Editing a minibinder against a plant syntaxin 6/10/61 domain protein

The target is a syntaxin 6/10/61 N-terminal domain-containing protein from Malpighiales.

Target sequence: MASSFHEWESDPLFSAAEVVQDSSDRMESLFRRVLHQQSLVQSEHPDPRFLSSIEYHKRDLATILGTAKWQLEDFERAANSSIIANKSQTREDVISRHRQFIMAIREHINEVEKGVKGPSMGDSMRNSE

Starting minibinder: MKALEETEKALKEAEGDPEKLAELAQKAKEKKVAAAEAGDDEDTEEYSIAFLEFLVSLLELKTEKLNQ

This is the structural model for those sequences.
Amino acid sequence: MASSFHEWESDPLFSAAEVVQDSSDRMESLFRRVLHQQSLVQSEHPDPRFLSSIEYHKRDLATILGTAKWQLEDFERAANSSIIANKSQTREDVISRHRQFIMAIREHINEVEKGVKGPSMGDSMRNSE
Amino acid sequence: MKALEETEKALKEAEGDPEKLAELAQKAKEKKVAAAEAGDDEDTEEYSIAFLEFLVSLLELKTEKLNQ
Repeated sequence: MASSFHEWESDPLFSAAEVVQDSSDRMESLFRRVLHQQSLVQSEHPDPRFLSSIEYHKRDLATILGTAKWQLEDFERAANSSIIANKSQTREDVISRHRQFIMAIREHINEVEKGVKGPSMGDSMRNSE
Repeated sequence: MKALEETEKALKEAEGDPEKLAELAQKAKEKKVAAAEAGDDEDTEEYSIAFLEFLVSLLELKTEKLNQ
């Protein structure tokens, strides 16, 4: 029976989309945590343990950003392969929705990176080592 | 089918509401899984499109909140 292969092709794309969405949720959670801890440093006398915690979370965020970028590339490859394999049967609105999803994730990643690096943050932390 | 019209109506009603958008995406995902298990390819595709539309709207809202 060939019907499970047909459904399998559709399912891998949605599984990839779900993985990318989960990575986006984790990015947002860590991003908010980093911003909160950074605001506490400006409000109180900085404790070395507190600064160490901020750097720890930034490293976790960088790892998640790299993972999300890789997952996005994987999703894009899977979507392109599906379109090529079913060129005459792939609906235009499906292609458009895949493109919109890729653009939304890419913009989200870009905004997280900009928020974490920030010009004032870069000045302060660059000279610590 | 009416899924496209229902999705557009739901998007309008959930505009600016991330909890509702997430709920709608989860419901579309559950319906997509059920349709795939039943072998209903047409519904599977339609719920897949709805799922992506709710996710895009949710991501755009989350990205706007990062910009404050």

Every structure and binding change below comes from a computer model, and none is measured in the lab.

The first candidate is T63V. In the starting design, our running best for now, T63 on the binder's third helix hydrogen-bonds to target H108 and rests against target E107 and E111. The prediction flags T63V as probably looser than the running best, and the variant cannot be placed on the target with confidence. Valine has threonine's shape without its hydroxyl, so the hydrogen bond likely matters. T63 stays.

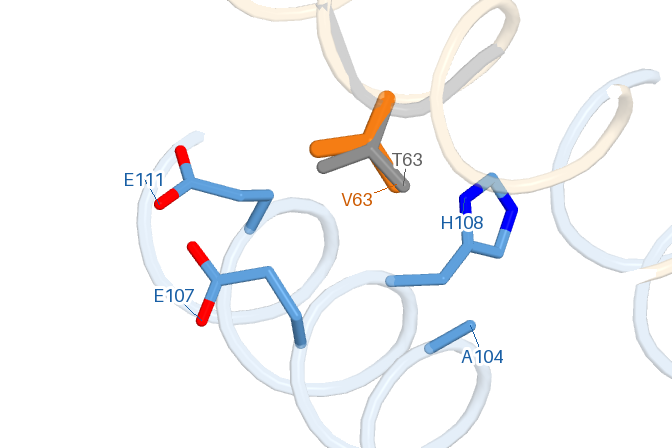
T63V, laid onto the earlier design's pose near target E107, H108 and E111, with the old side chain gray, the new one orange and target residues blue. Each close-up shows one of several predicted models, with close polar atoms joined by dashes; the text counts only contacts that most of the models share.

Next is L66N, near the end of the same helix, where the leucine lies against target F31, H108 and E111. L66N is predicted to be about neutral for binding. However, the binder now sits differently, and N66 has no consistent partner, so the tie says little about whether the original pose can spare its leucine. We keep L66.

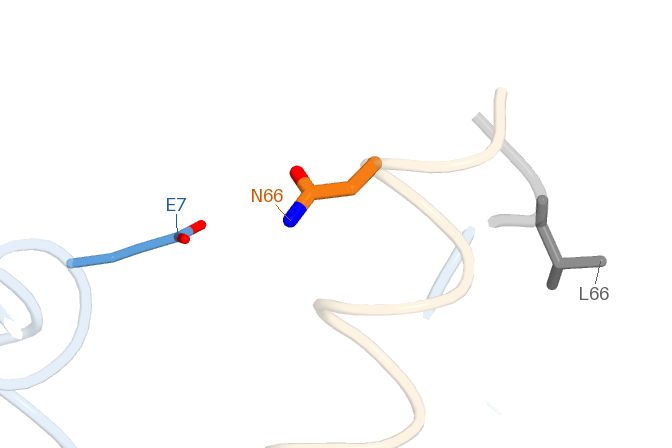
L66N, with the old binder laid onto the new pose and target E7 drawn.

K32Y and A36K come together on the binder's second helix. K32 forms a salt bridge with target D11 and touches target F14, while A36 only grazes target E7. With both edits, the binder is predicted to hold the target more firmly. Y32 hydrogen-bonds to D11 and lies against both D11 and F14, K36 just reaches D11, and binder K62 loses some contact with target E28. Tyrosine plausibly suits a spot where an acid adjoins an aromatic ring, though neither edit can be credited alone. The pair becomes the running best.

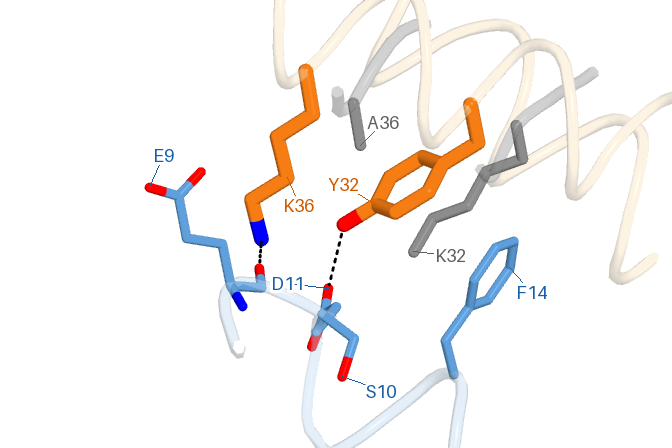
K32Y and A36K beside target D11 and F14.

L52P alters the middle of the third helix, where L52 meets target R97, H98 and F101. Assuming the binder acquires L52P, the complex is expected to be far less stable. P52 touches target L13 and A17 instead, and contacts shift as far away as the helix's end. Proline cannot donate a backbone hydrogen bond, so it probably distorts the helix as well as giving up the leucine's contacts. The edit is dropped.

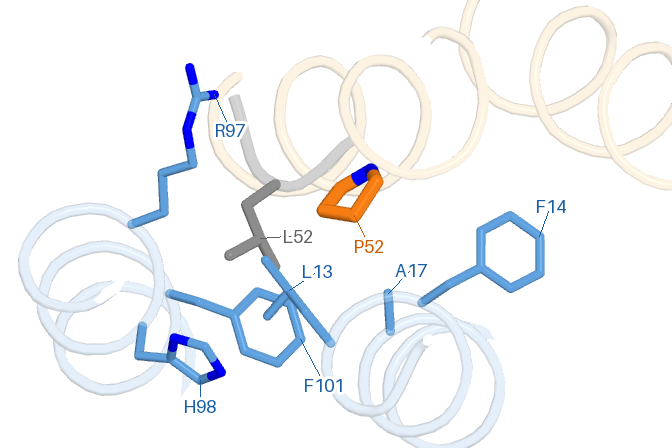
L52P among target L13, A17, R97, H98 and F101.

K36Y replaces the new lysine, which only brushes target D11. This variant is predicted to associate with the target less readily than the running best. Y36 reaches target E7 and W8, but binder Y32 no longer lies against D11. A positive charge may suit this acidic loop better than another ring does, and K36 remains.

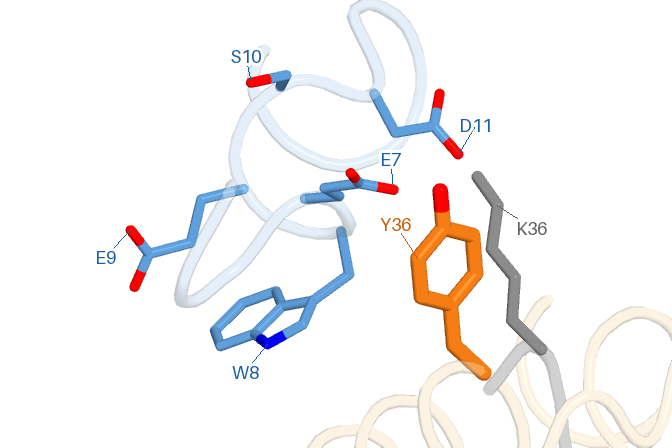
K36Y next to target E7, W8 and D11.

L4T lies on the binder's first helix, where L4 has no lasting contact with the target. The prediction flags L4T as probably tighter than the running best. T4 makes no lasting contact either, so the interface does not explain the gain. The edit is carried forward.

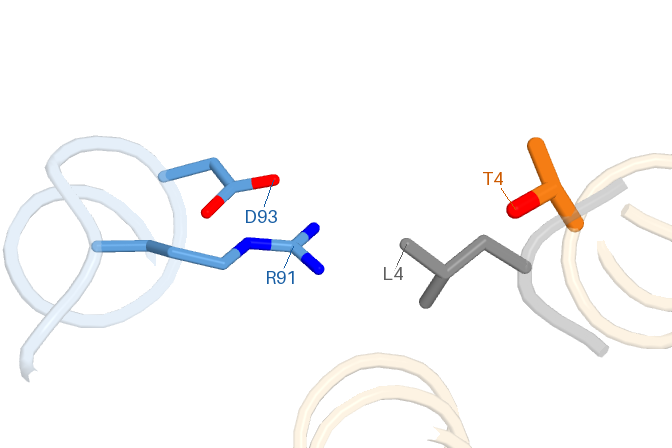
L4T, shown with target R91 and D93.

K62R changes a third-helix lysine that forms salt bridges with target D25 and E28. On this running best, K62R is predicted to be unfavorable for binding. R62 keeps the bridge to D25 and adds a hydrogen bond to target S24, but touches E28 without pairing with it. Binder K29 and V33 also pick up target W8. The lost bridge may outweigh these additions in this setting, and the running best is unchanged.

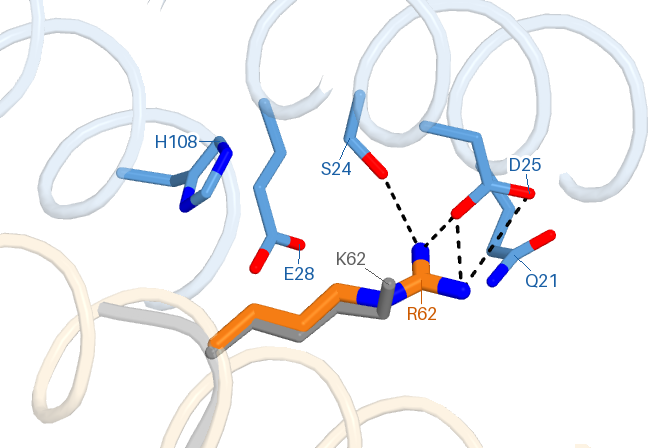
K62R near target S24, D25 and E28.

K29H edits the second helix, where K29 lies along target E18 and forms a salt bridge with it. With K29H, the binder is expected to hold the target much less firmly, and no reliable arrangement of the complex emerges. Histidine is shorter and mostly uncharged at neutral pH, so it probably cannot replace that charge pair. We keep K29.

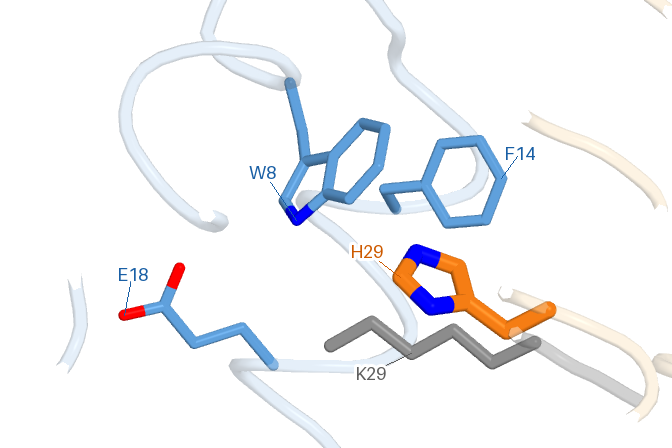
K29H near target W8, F14 and E18.

L66V returns to the binder leucine that now nestles against target F31, H108, E111 and V112. If the binder acquires L66V, the modelled complex becomes far less stable, and its geometry is uncertain. Valine is still hydrophobic, but is shorter and less suited to a helix. This pose may need leucine's reach, which would fit asparagine having tied only in a different pose. L66 stays.

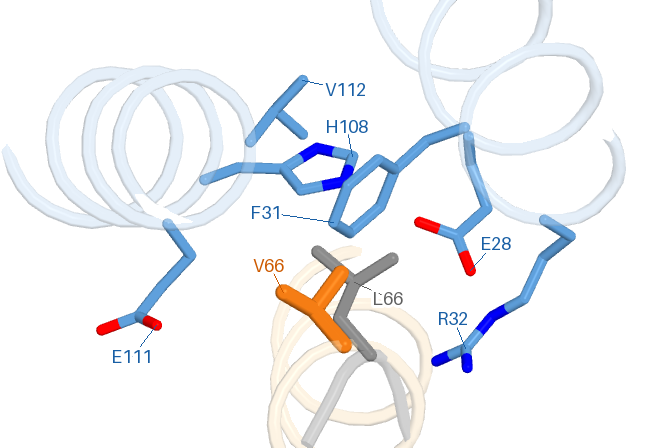
L66V beside target F31, H108, E111 and V112.

F51N replaces a third-helix ring that rests on target F14. The F51N variant is predicted to associate much less readily than the running best, with no dependable placement on the target. A small polar amide is probably a poor substitute for a broad nonpolar face against F14. The edit is discarded.

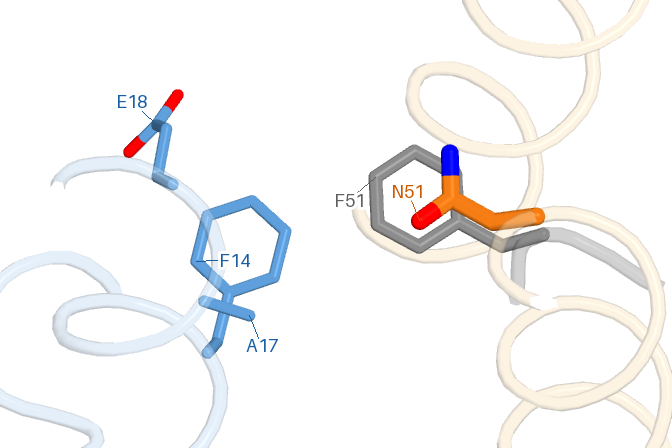
F51N near target F14, A17 and E18.

The next candidate combines L52F and K62R. Binder L52 touches target R97, H98 and F101, and binder K62 pairs with target D25 and E28. The prediction flags this combination as probably tighter than the running best. F52 keeps the leucine's partners and adds target L13, F14, A17 and F75, while R62 touches both acids but bridges only D25. Binder I49 and L66 gain target D93 and E28, respectively, and binder V56 loses target A104.

Since K62R alone fares worse on the same background, the likely source of the gain is the phenylalanine, which seems to fill a hydrophobic pocket between target helices that leucine only partly occupies. Both edits enter the running best.

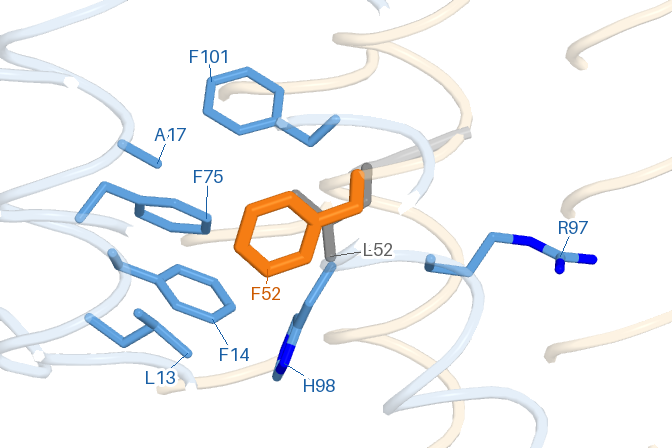
L52F among target L13, F14, A17, F75, H98 and F101.

Y32F is paired with E53Y. Binder Y32 hydrogen-bonds to target D11 and touches target F14, and E53, on the third helix, forms a salt bridge with target R97. Together they are predicted to be unfavorable for binding. F32 still touches D11 and F14 but has no hydroxyl to bond with, and Y53 exchanges the salt bridge for a hydrogen bond to R97. Either loss could be responsible, and neither edit is kept.

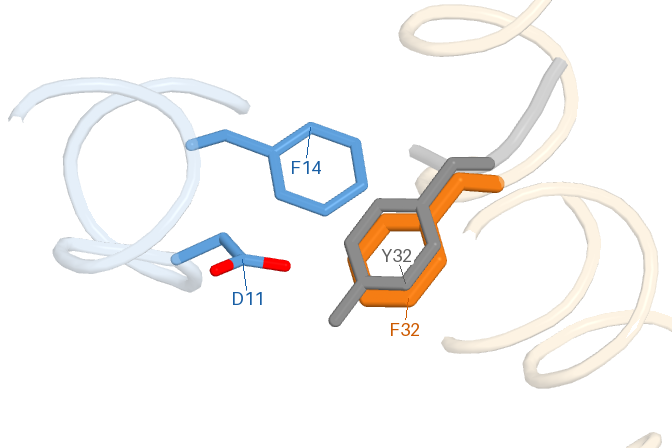
Y32F beside target D11 and F14.

L55V changes a third-helix leucine lying against target Q21 and F101. With L55V, the binder is predicted to hold the target far less firmly. V55 has the same partners, but binder T63 loses its hydrogen bond to target H108 and binder L66 leaves target E28, while binder K29 and N67 gain target W8 and E111. The shorter, branched side chain may change how the whole helix seats. We keep L55.

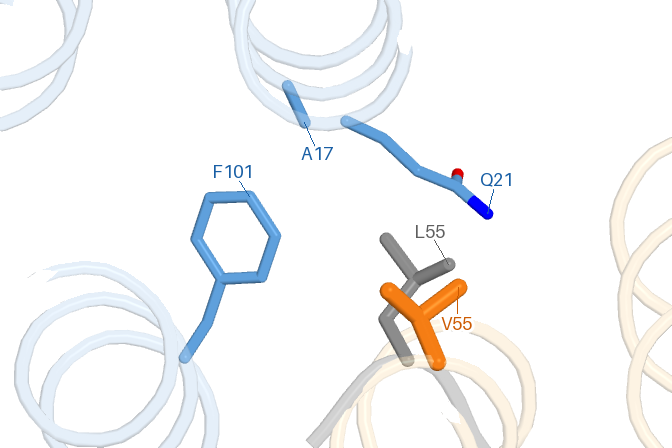
L55V near target Q21 and F101.

Another candidate joins Y32F to F51L. Both original binder rings touch target F14, and Y32 also hydrogen-bonds to target D11. Assuming the binder acquires both, the complex is expected to be less stable. F32 and L51 still meet F14, and binder V33 gains target W8, but contact with D11 disappears from position 32 and binder F52 loses F14. The missing hydroxyl and the smaller side chain at 51 could each contribute. The pair is set aside.

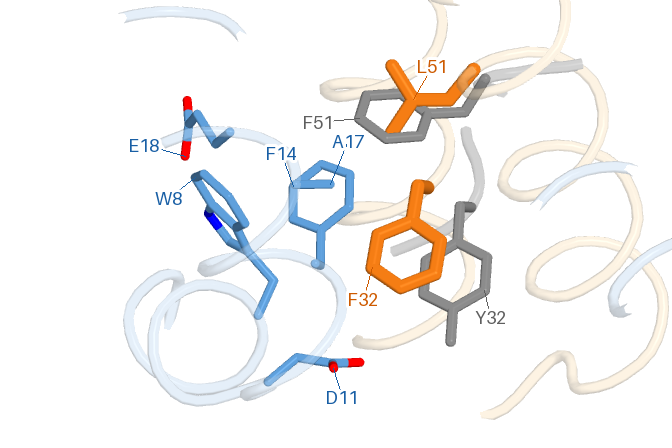
Y32F and F51L with target W8, D11 and F14.

F52M replaces the binder ring that contacts target L13, F14, A17, F75, R97, H98 and F101. This variant is predicted to associate far less readily than the running best. M52 retains only R97 and H98, and binder Y32 and I49 lose some contact with target D11 and D93. Being hydrophobic is apparently not enough here, which supports the idea that the pocket favors a broad, rigid ring. F52 remains.

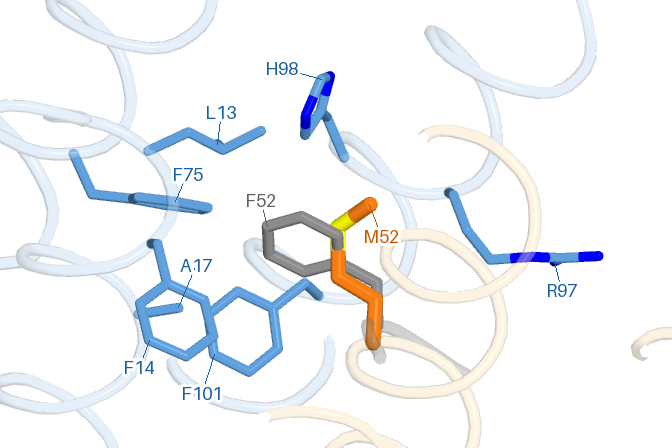
F52M among target F14, A17, F75, R97, H98 and F101.

K29Y and T63I edit two distant parts of the interface. Binder K29 touches target F14 and pairs with target E18, while binder T63 hydrogen-bonds to target H108 and touches target E111. The prediction flags this candidate as probably much looser, and leaves its position on the target unresolved. Their shares cannot be separated, but each edit removes a polar interaction that the earlier single edits suggest is important. Both are dropped.

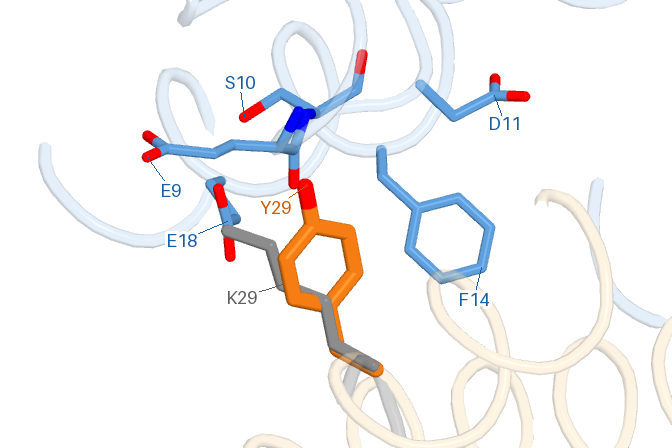
K29Y, laid onto the earlier design's pose near target F14 and E18.

E46N sits early in the third helix, where E46 forms a salt bridge with target R91. E46N is predicted to be roughly neutral for binding. N46 hydrogen-bonds to the same arginine, so a neutral polar partner seems sufficient, perhaps because binder E45 offers another acid nearby. With no clear gain, E46 stays.

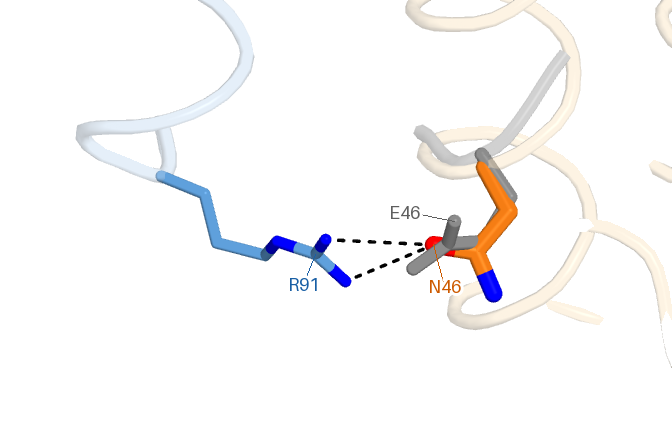
E46N beside target R91.

S48T and R62L both fall on the third helix. S48 lightly touches target F14, V94 and H98, while R62 lies along target D25 and E28 and pairs with D25. With these edits, the binder is expected to hold the target much less firmly, and the model finds no convincing way to dock it. Leucine would face two acids without a balancing charge, and threonine may crowd position 48, but the blame cannot be assigned. Neither is kept.

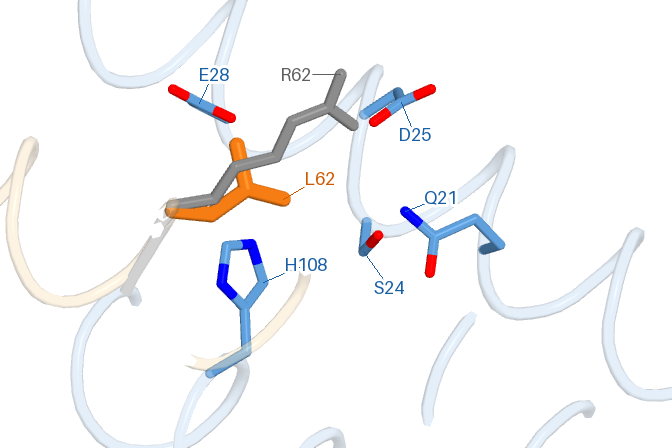
R62L, laid onto the earlier design's pose near target D25 and E28.

V56I changes a third-helix valine that rests against target Q100 and F101. If the binder acquires V56I, the complex is predicted to be more stable. I56 keeps the same partners, while binder Y32 loses some contact with target D11. The contacts offer no clear explanation, although the extra carbon may fit more snugly against F101. V56I joins the running best.

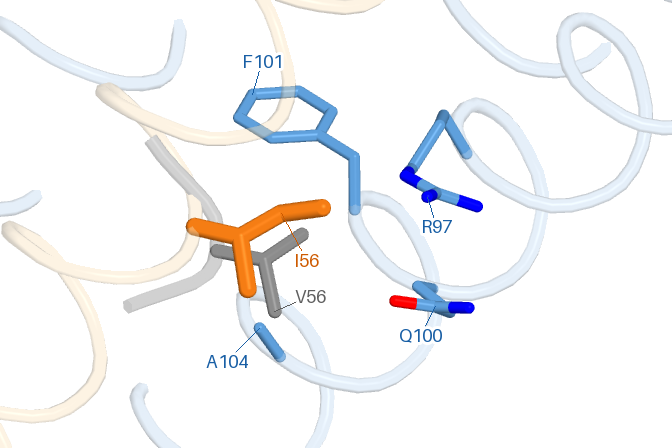
V56I next to target Q100 and F101.

The best design overall carries L4T, K32Y, A36K, L52F, V56I and K62R. It is predicted to bind far better than the starting design, with a confidently modelled interface.

Final minibinder: MKATEETEKALKEAEGDPEKLAELAQKAKEKYVAAKEAGDDEDTEEYSIAFFEFLISLLELRTEKLNQ

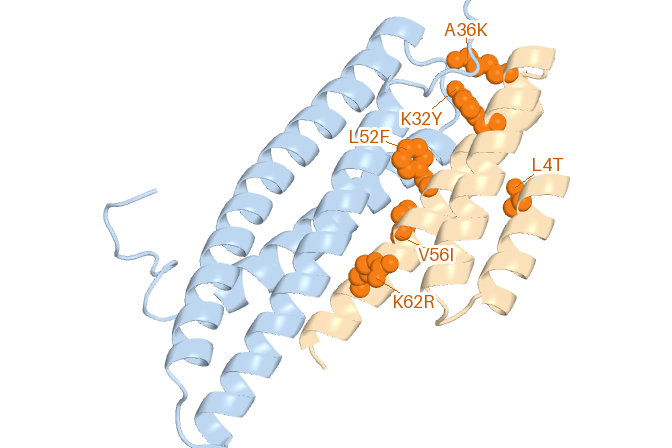
The whole final complex, with the target pale blue, the binder pale orange and side chains that differ from the start as orange spheres.

For this target, the predictions favor a hydrophobic stripe along the binder's third helix. At its center, position 52 does best as phenylalanine, reaching target F14, A17, F75, H98 and F101. Binder L55, I56 and L59 gather around target F101, binder F51 covers target F14, and binder L66 reaches target F31 and V112. Positions 49 and 59 contribute nonpolar contacts but go untested.

Around that stripe, the predictions favor matched polar partners: binder K29 for target E18, a hydroxyl on binder T63 for target H108, and a positive charge at binder 62 for target D25 and E28, though arginine shows no advantage of its own over lysine. Binder K36 pairs with target E7 in the final model. The preferences for tyrosine at 32, facing target D11, and glutamate at 53, facing target R97, rest only on combined edits. Binder position 46 accepts either an acid or an amide opposite target R91.

The predictions argue against proline or methionine at 52, valine at 55 or 66, a small polar residue at 51, tyrosine at 36, and removing the charge at 29 or the hydroxyl at 63.